The target is acyl-(acyl-carrier-protein)--UDP-N-acetylglucosamine O-acyltransferase, and this is the sequence in play: MSRVDPRAAVSCPVPEGCTVEPFAVIGPEVVLSPGVIVGAHACIAGRTTLGRDVRIGPCAVIGTDPQDLKYAGEDTALEIGDRTVVREFANINRGTAATGKTVVGSDCLIMAYVHIAHDCRIGHRVIMANSVNLAGHVEVGDFATIGGLVPVHQFVRIGAYSMVGGGFRLPMDVPPFCLVGGHPMKVSSLNLIGLKRNGFTPERLDDLDRAFRLLFRDPGPVSTKAARITEEPGWGDDARALAGFLLSGSRGVIGS
The binder is a two-helix miniprotein of 63 residues, and it starts here: SDEDEEEILENLRIYLDVLMLITDDDDDLEEVTEVFLEYYVDDDDEELKEKLKEILEEYLKRR

Backbone model:
């Protein structure tokens, strides 16, 4: 059974198991999956698809137009994966013609006052703490955690399993598996807790530790050391993923 | 070294600052601190162990 408060304004079909709280406004192009909960006063607009058991907090504003000055009404989308929680006052925009959509994966926690701009691609099991602000075209890898009050520059890539400390502007890419923080902000270590909590074996951690030390502690250009990891035998898949990340991308990577 | 020690202490603070925002469960803060003690601190370095525990206590008092 679904529960739609009579004070809500719902213009789309409401599947079984959904709850729509008072004064929510849900537009005609929205697709709700079973089990979705929409909080009081939330606004869900545009061609927005919410996966199963997604929760939208009170006063969140989801699927609204890109804030990009060049957006001219193009028919673009927002997709939010299963079980993702979007907390109160968050704002998530649809994409522009550049990619067609904004995507947020499954099992994410998007905390209060977060802004996710157009054309972002957010992976699975991501946590964004309060007031994280993503500019357009930001990519966030699976299992990343971003601390509060972090404005993220457009086109930045935040690698999988990373931890970004709060309170600092993020102008450059964050490598996967790493803790980035401090004043000034730098790659300071592996994100050991995140890796352990996600089942990385001691062998995988040793592989990453060797790679981390070579890439960020030993002298010499990072690109040369990353190329060695990709070319030489004896490195695991995680070390190769870290090296590959460092060799790709256009914005450069936060230094150590 | 003193430089390595300061980095370890700062990294714990970075982690705990984020956790204060995303969880109300003191066990999460304790778990992070235990991982730091296990991974970054030699068994016989009691001074560093105490400094890490003092940081944890500071954060637990903020709740």
């Amino acid at each position: 059974m679904s529960r739609v408060d009579p004070r809500a304004a719902v213009s789309c079909p409401v599947p079984e198991g959904c709850t729509v709280e008072p004064f929510a406004v849900i537009g005609p192009e929205v697709v709700l999956s079973p089990g979705v909960i929409v909080g009081a006063h939330a606004c869900i607009a545009g061609r927005t698809t919410l996966g199963r058991d997604v929760r939208i907090g009170p006063c969140a504003v989801i699927g609204t137009d890109p804030q990009d000055l060049k957006y001219a009404g193009e028919d673009t989308a927002l997709e939010i994966g299963d079980r993702t929680v979007v907390r109160e006052f968050a704002n998530i925009n649809r994409g522009t013609a550049a990619t067609g959509k904004t995507v947020v994966g499954s099992d994410c926690l998007i905390m209060a006052y977060v802004h996710i701009a157009h054309d972002c691609r957010i992976g699975h099991r991501v946590i964004m703490a309060n007031s994280v602000n993503l500019a357009g075209h930001v990519e966030v890898g699976d299992f990343a955690t971003i601390g509060g009050l972090v404005p993220v520059h457009q086109f930045v890539r935040i690698g999988a399993y990373s931890m970004v400390g709060g309170g600092f502007r993020l102008p450059m890419d964050v490598p996967p598996f790493c803790l980035v923080g401090g004043h000034p902000m730098k790659v300071s270590s592996l994100n050991l807790i995140g890796l352990k909590r996600n089942g990385f074996t001691p062998e995988r951690l040793d592989d990453l530790d060797r790679a981390f030390r070579l890439l960020f502690r030993d002298p010499g250009p990072v690109s040369t050391k990353a190329a060695r990891i990709t070319e030489e035998p004896g490195w695991g898949d995680d070390a190769r993923a870290l090296a590959g990340f460092l060799l790709s991308g256009s914005r450069g990577v936060i230094g150590s | 070294s003193d430089e390595d020690e300061e980095e370890i202490l700062e990294n714990l603070r970075i982690y705990l600052d984020v956790l204060m925002l995303i969880t109300d469960d003191d066990d999460d803060l304790e778990e992070v601190t235990e991982v730091f003690l296990e991974y970054y601190v030699d068994d016989d370095d009691e001074e560093l162990k105490e400094k890490l525990k003092e940081i944890l206590e500071e954060y637990l008092k903020r709740r």
Every structure, contact and effect on binding I describe comes from a structure prediction model; none of it has been measured in a laboratory.

The first variant has a single swap, Leu19Tyr, in the binder's first helix. Relative to the starting design, Leu19Tyr is predicted to favor complex formation with the target. The binder's Leu19 has no steady partner on the target. Tyr19 lies against the target's Arg197 and hydrogen-bonds to it. A plausible reason is that tyrosine brings both an aromatic ring and a hydroxyl, where leucine offers only a short greasy chain. The swap is carried forward, so the reference now has Tyr19.

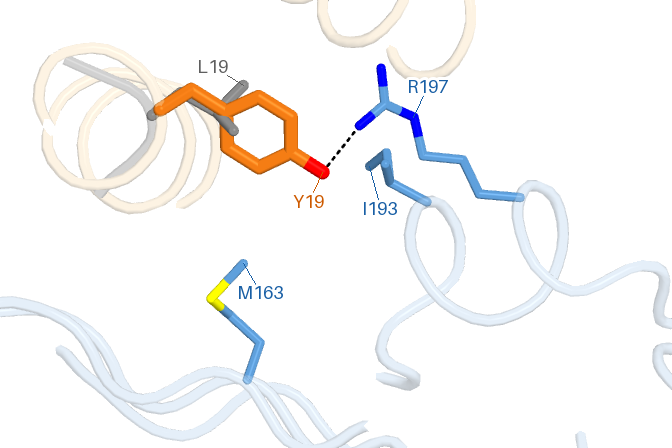
Close-up of Leu19Tyr, with the old side chain in gray, the new one in orange, and the target's Met163, Ile193 and Arg197 in blue. In every panel, a dashed line is a polar contact in that particular model; the discussion ignores those that don't recur across predictions.

Next come four swaps together: Tyr15Phe and Ile22Leu in the first helix, Tyr39Arg and Tyr40Phe in the second. This variant is predicted to bind far less strongly than the reference. Phe15 still sits against the target's Met163, Leu179, Asn191 and Ile193, but the hydrogen bond between Tyr15 and Asn191 is gone. Leu22 keeps Ile127 and loses Met111. Arg39 actually gains a salt bridge with the target's Asp209, while position 40 loses its light touch on Ser189 and Leu190. The lost hydroxyl at position 15 may matter, but with four swaps at once we can't assign the blame. The reference stays put.

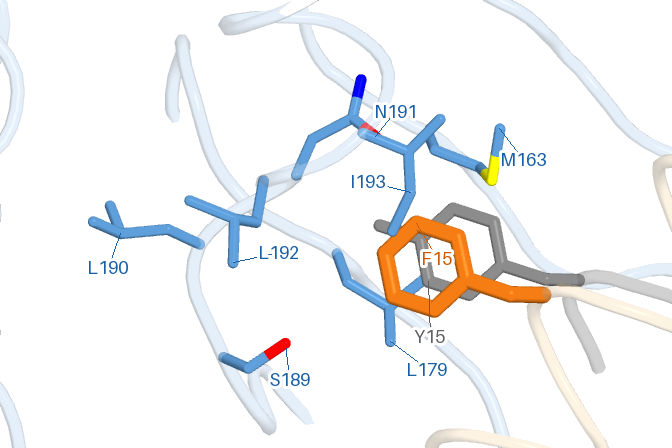
Close-up of Tyr15Phe, with the target's Met163, Leu179, Ser189, Leu190, Asn191, Leu192 and Ile193.

Now one swap alone, Ile22Asn, towards the end of the first helix. The Ile22Asn variant is predicted to bind much less strongly than the reference. In the reference, the binder's Ile22 nestles against the target's Met111 and Ile127, both hydrophobic. With Asn22, the model no longer settles on a trustworthy placement, so there are no new contacts to interpret. The likely problem is polarity: asparagine's amide is a poor match for two greasy neighbors. We keep Ile22.

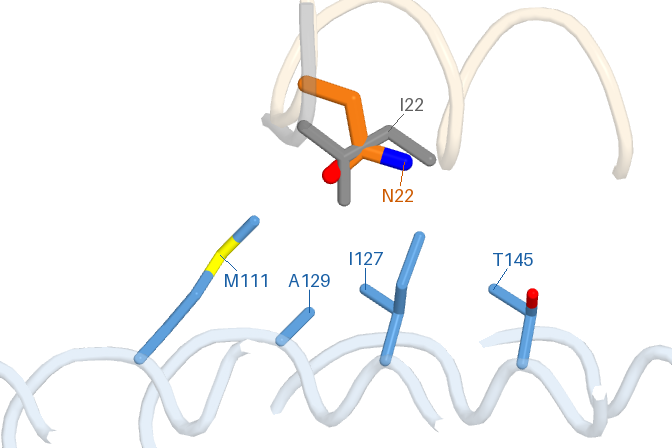
Close-up of Ile22Asn, with the target's Met111, Ile127, Ala129 and Thr145.

Four swaps again: Asn11Ile in the first helix, and Asp27Asn, Val35Glu and Tyr39Glu in the second. Relative to the reference, this set is predicted to favor complex formation with the target. Asn11 hydrogen-bonds to the target's Ser188 and touches Leu179; Ile11 gives up the hydrogen bond but rests on both residues. Position 27 has no steady contact before or after. Glu35 stays against Ile193 and forms a salt bridge with Arg197, and Glu39 forms one with Lys196. Elsewhere, the binder's Asp28 lets go of Arg197. My inference is that acids suit this basic patch of the target, though the set doesn't show which swap does the work. All four join the reference.

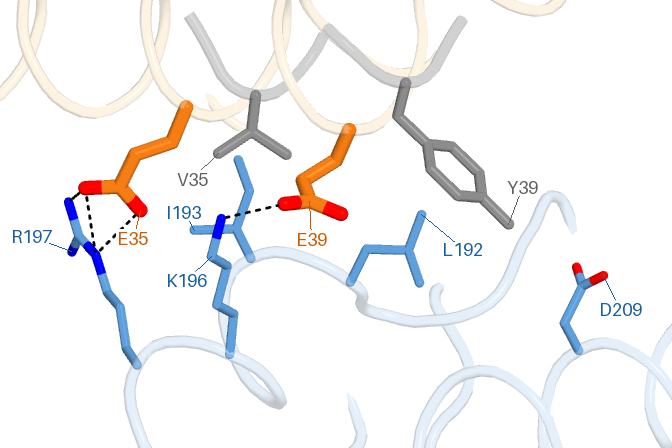
Close-up of Val35Glu and Tyr39Glu, with the target's Leu192, Ile193, Lys196, Arg197 and Asp209.

The next variant pairs Glu3Tyr, in the loop before the first helix, with Leu21Asp, near that helix's far end. It is predicted to bind more strongly than the reference. Glu3 has no steady contact, whereas Tyr3 lies against the target's Ser189 and Arg217. Leu21 rests on Ala129; Asp21 instead reaches Gly148 and hydrogen-bonds to its backbone. The neighboring Asp2 also picks up a salt bridge with the target's Arg213, and its backbone hydrogen-bonds to Arg217. Perhaps the gain comes from new contacts at both ends of the helix, but the two swaps aren't separated. Both are carried forward.

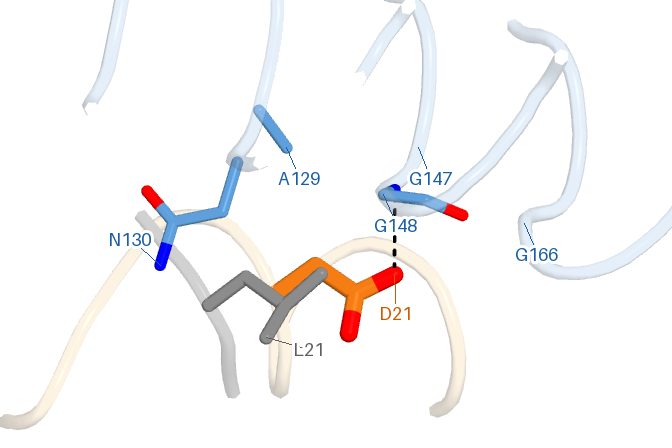
Close-up of Leu21Asp, with the target's Ala129, Asn130, Gly147, Gly148 and Gly166.

Here we have Ile14Val, midway along the first helix, and Glu31Asn, in the second. The Ile14Val, Glu31Asn variant is predicted to bind about as strongly as the reference. Val14 touches the same target residues as Ile14, Leu179 and Gly181. Position 31 only brushes Arg197, whichever residue is there. Valine is just one carbon shorter than isoleucine and equally hydrophobic, which probably explains why little changes there. With no clear gain, the reference keeps Ile14 and Glu31.

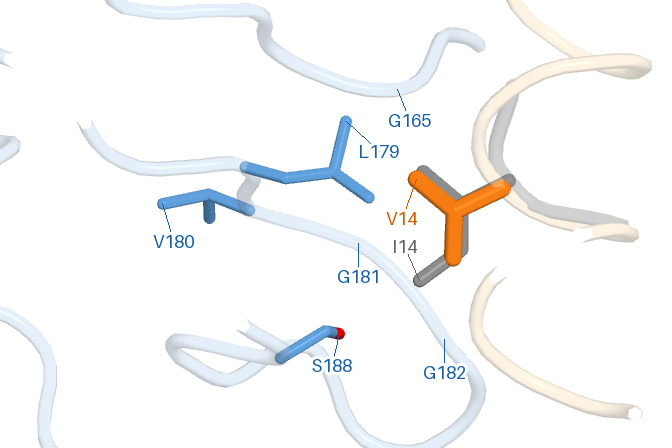
Close-up of Ile14Val, with the target's Gly165, Leu179, Val180, Gly181, Gly182 and Ser188.

Tyr40Phe comes back, this time by itself, in the second helix. Relative to the reference, Tyr40Phe is predicted to leave complex formation with the target essentially unaffected. Tyr40 sits against the target's Leu192, and so does Phe40. In the current reference the tyrosine's hydroxyl makes no hydrogen bond to the target, so removing it plausibly costs little. The tyrosine remains in the reference.

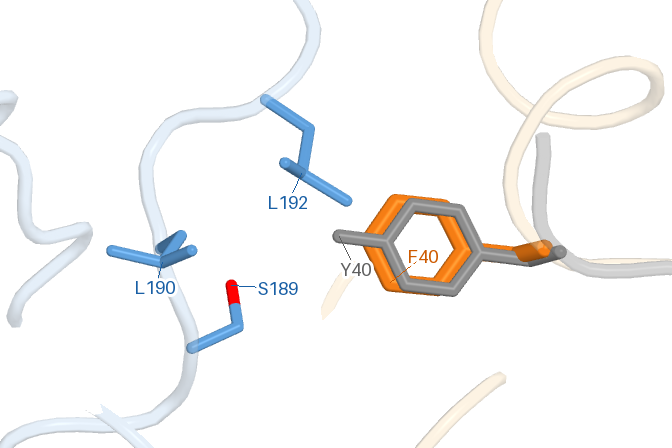
Close-up of Tyr40Phe, with the target's Ser189, Leu190 and Leu192.

Another single swap is Asp2Gly, in the binder's leading loop. This variant is predicted to bind about as strongly as the reference. That may look odd, because Asp2 has a salt bridge with the target's Arg213 and glycine can't make one. But Asp2 also sits near the target's Asp209, a like charge, and that repulsion may offset the attraction. The hydrogen bond to Arg217 survives, since it comes from the binder's backbone. Asp2 stays.

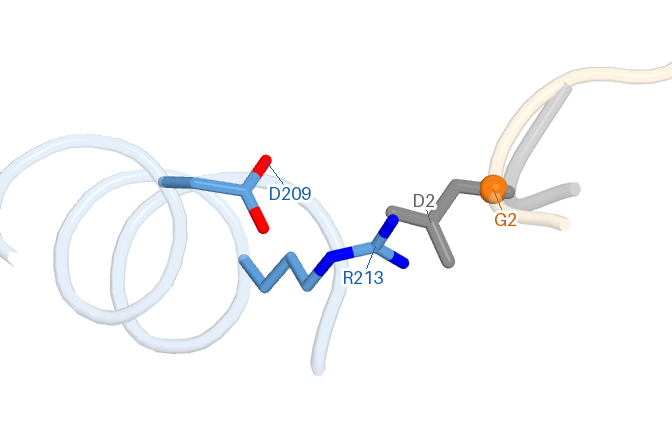
Close-up of Asp2Gly, with the target's Asp209 and Arg213.

Four swaps follow: Glu10Tyr in the first helix, with Glu31Asp, Glu35Leu and Tyr40Thr in the second. This four-swap variant is predicted to bind less strongly than the reference. Tyr10 makes only glancing contact around the target's Gly181 to Ser188, and Asp31 brushes Arg197 much as Glu31 does. Leu35 touches Ile193 and Lys196 but gives up the salt bridge with Arg197. Thr40 loses Leu192 altogether. Losing a charge pair and an aromatic ring could well account for the drop, though the swaps can't be told apart. The reference doesn't change.

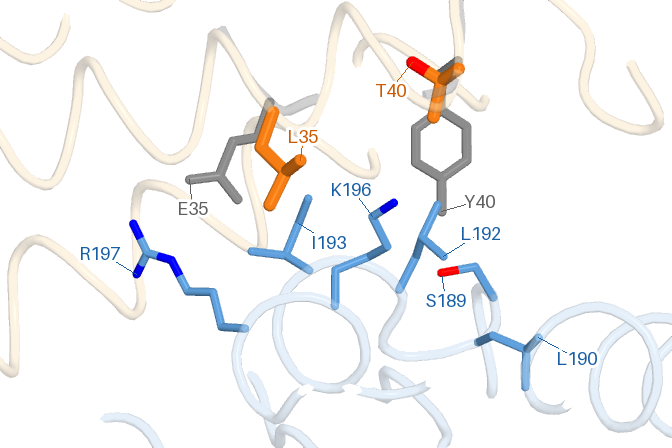
Close-up of Glu35Leu and Tyr40Thr, with the target's Ser189, Leu190, Leu192, Ile193, Lys196 and Arg197.

Back in the first helix, we take Tyr15Thr together with Asp21Phe. Relative to the reference, this pair is predicted to disfavor complex formation with the target. Tyr15 in the reference rests on Met163, Leu179 and Ile193, and hydrogen-bonds to Asn191 and to the backbone of Leu192 and Ile193. Thr15 just grazes Leu179 and Ile193. Phe21 does find surface, on Ala129, Asn130 and Gly148, but loses the hydrogen bond to Gly148's backbone. Threonine is probably too small to replace the tyrosine, although Asp21Phe may contribute too. Both original residues stay.

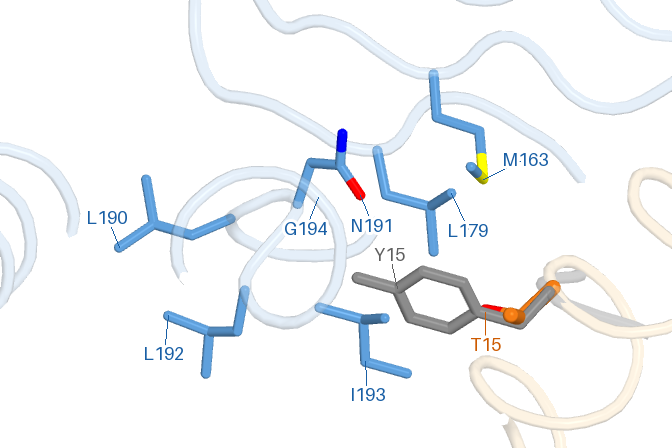
Close-up of Tyr15Thr, with the target's Met163, Leu179, Leu190, Asn191, Leu192, Ile193 and Gly194.

Position 15 again, now as Tyr15Pro, with Val18Phe about one turn further along. This variant is predicted to bind far less strongly than the reference. Tyr15's contacts we've just seen; Val18 sits against the target's Met163. After the swaps, neither residue has a placement we can trust, so the contacts don't tell us what replaces them. Proline commonly disrupts a helix when placed in its middle, which is a likely contributor, but Val18Phe isn't tested separately. The reference holds.

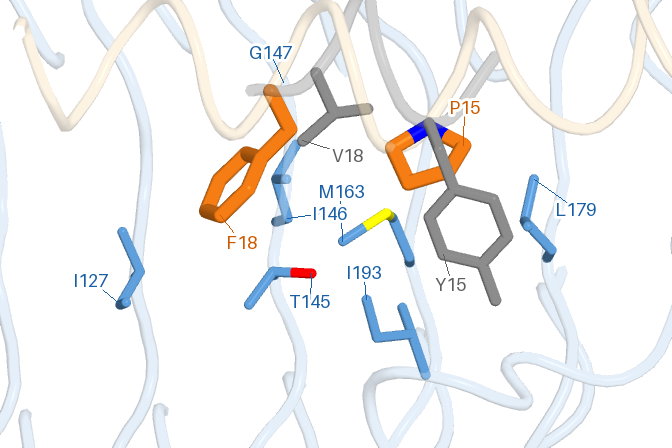
Close-up of Tyr15Pro and Val18Phe, with the target's Ile127, Thr145, Ile146, Gly147, Met163, Leu179 and Ile193.

Next, Asp2Lys in the loop goes with Ile11Phe, Ile14Val and Ile22Lys in the first helix. The variant with these four is predicted to bind much less strongly than the reference. Lys2 swaps partners, pairing with the target's Asp209 but now facing Arg213 as a like charge. Phe11 keeps Leu179 and Ser189 and adds Ser188, and Val14 holds its usual contacts. Lys22, though, merely grazes Met111 and Ile127, where Ile22 sits snugly against both and Thr145. A charged side chain in that greasy spot is a plausible culprit, but not a proven one in a set of four. None is kept.

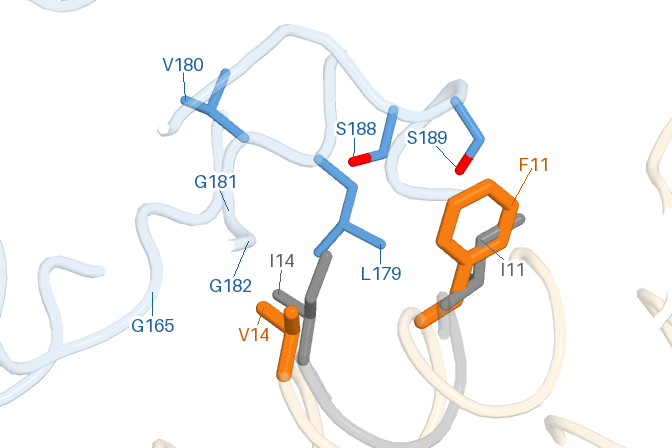
Close-up of Ile14Val and Ile11Phe, with the target's Gly165, Leu179, Val180, Gly181, Gly182, Ser188 and Ser189.

A lone swap now, Ile11Leu, in the first helix. Relative to the reference, Ile11Leu is predicted to leave complex formation with the target much as it is. Ile11 rests on the target's Leu179 and Ser189; Leu11 rests on Ser188 and Ser189. Leucine and isoleucine have the same size and similar greasiness, so a small shift in neighbors is probably easy to absorb. Ile11 remains.

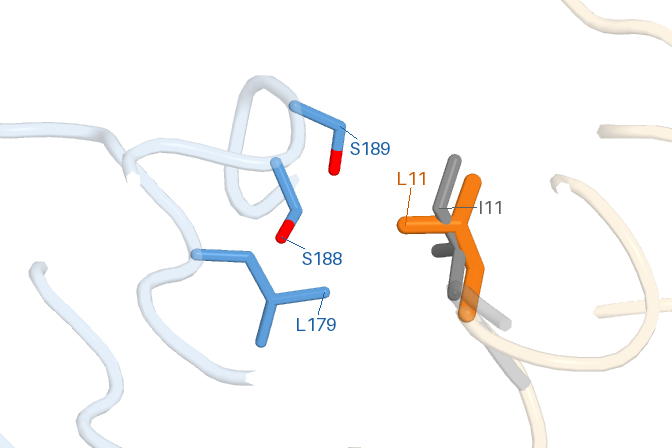
Close-up of Ile11Leu, with the target's Leu179, Ser188 and Ser189.

Tyr15Ala gives us position 15 on its own. This variant is predicted to bind less strongly than the reference. Ala15 grazes Met163 and loses everything else Tyr15 has: Leu179, Ile193 and the hydrogen bonds. Tyr19 also loses its hydrogen bond to Arg197. Since nothing else is swapped, the predicted drop belongs to this position, and the likely reason is that alanine has neither the ring nor the hydroxyl. Tyr15 stays.

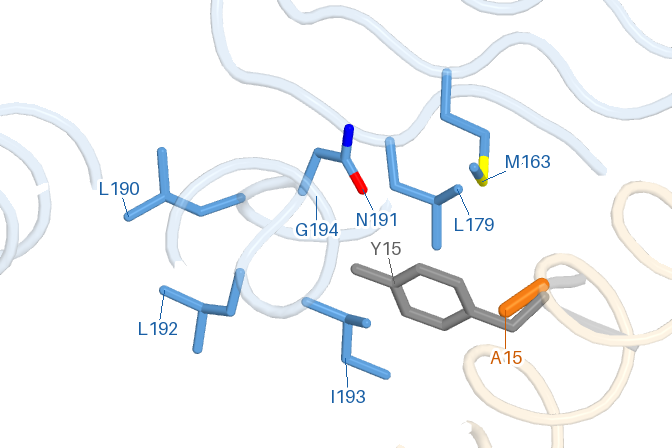
Close-up of Tyr15Ala, with the target's Met163, Leu179, Leu190, Asn191, Leu192, Ile193 and Gly194.

And here are Tyr3Phe in the loop, Tyr15Ser in the first helix, and Glu39Tyr and Tyr40Leu in the second. The combined variant is predicted to bind much less strongly than the reference. Phe3 keeps Ser189 and Arg217, and Leu40 keeps Leu192. Tyr39 spreads over Leu192, Ile193 and Lys196 but gives up the salt bridge with Lys196. Ser15 barely reaches Leu179. The small serine is a likely part of the loss, though the set leaves the shares open. The reference is unchanged.

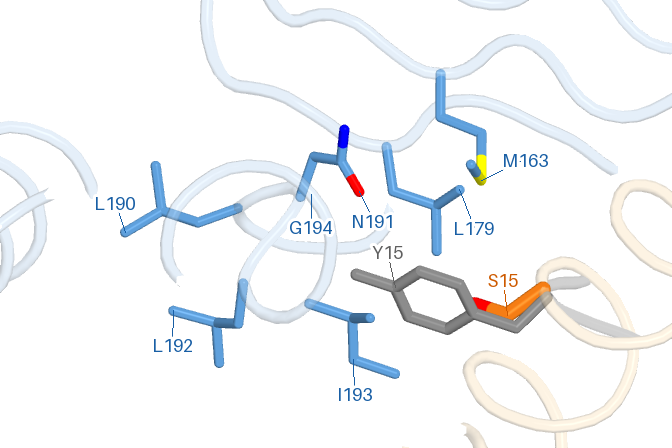
Close-up of Tyr15Ser, with the target's Met163, Leu179, Leu190, Asn191, Leu192, Ile193 and Gly194.

So the overall best is the design that takes in Leu19Tyr, then the set with Asn11Ile, Asp27Asn, Val35Glu and Tyr39Glu, then Glu3Tyr with Leu21Asp. It is predicted to bind far more strongly than the starting design, and this is its sequence: SDYDEEEILEILRIYLDVYMDITDDDNDLEEVTEEFLEEYVDDDDEELKEKLKEILEEYLKRR

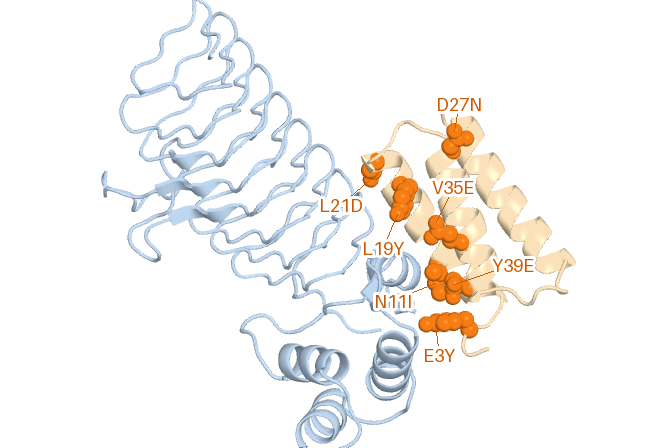
The whole final complex, with the target in pale blue, the binder in pale orange, and the side chains that differ from the start as orange spheres.

What does this target want from a binder? The predictions favor a first helix that carries most of the interface. Position 15 wants tyrosine: alanine alone weakens predicted binding, and every set that replaces this tyrosine is predicted to do worse too. Position 22 wants a hydrophobic side chain, ideally isoleucine; asparagine alone is very costly in the predictions, and lysine appears only in a set that fares badly. Tyrosine at 19 is predicted to help by itself, reaching Arg197. Positions 11 and 14 want modest greasy side chains, with leucine acceptable at 11 and valine apparently tolerated at 14.

Around the target's Lys196 and Arg197, the predictions lean towards acids at 35 and 39, though those arrived together and were never tested singly. The same caution covers Tyr3 and Asp21. Position 40 seems content with an aromatic ring, with or without the hydroxyl, while position 2 can lose its charge at little predicted cost. What to avoid, then, is polar or charged side chains against Met111 and Ile127, and anything that strips the tyrosine from position 15.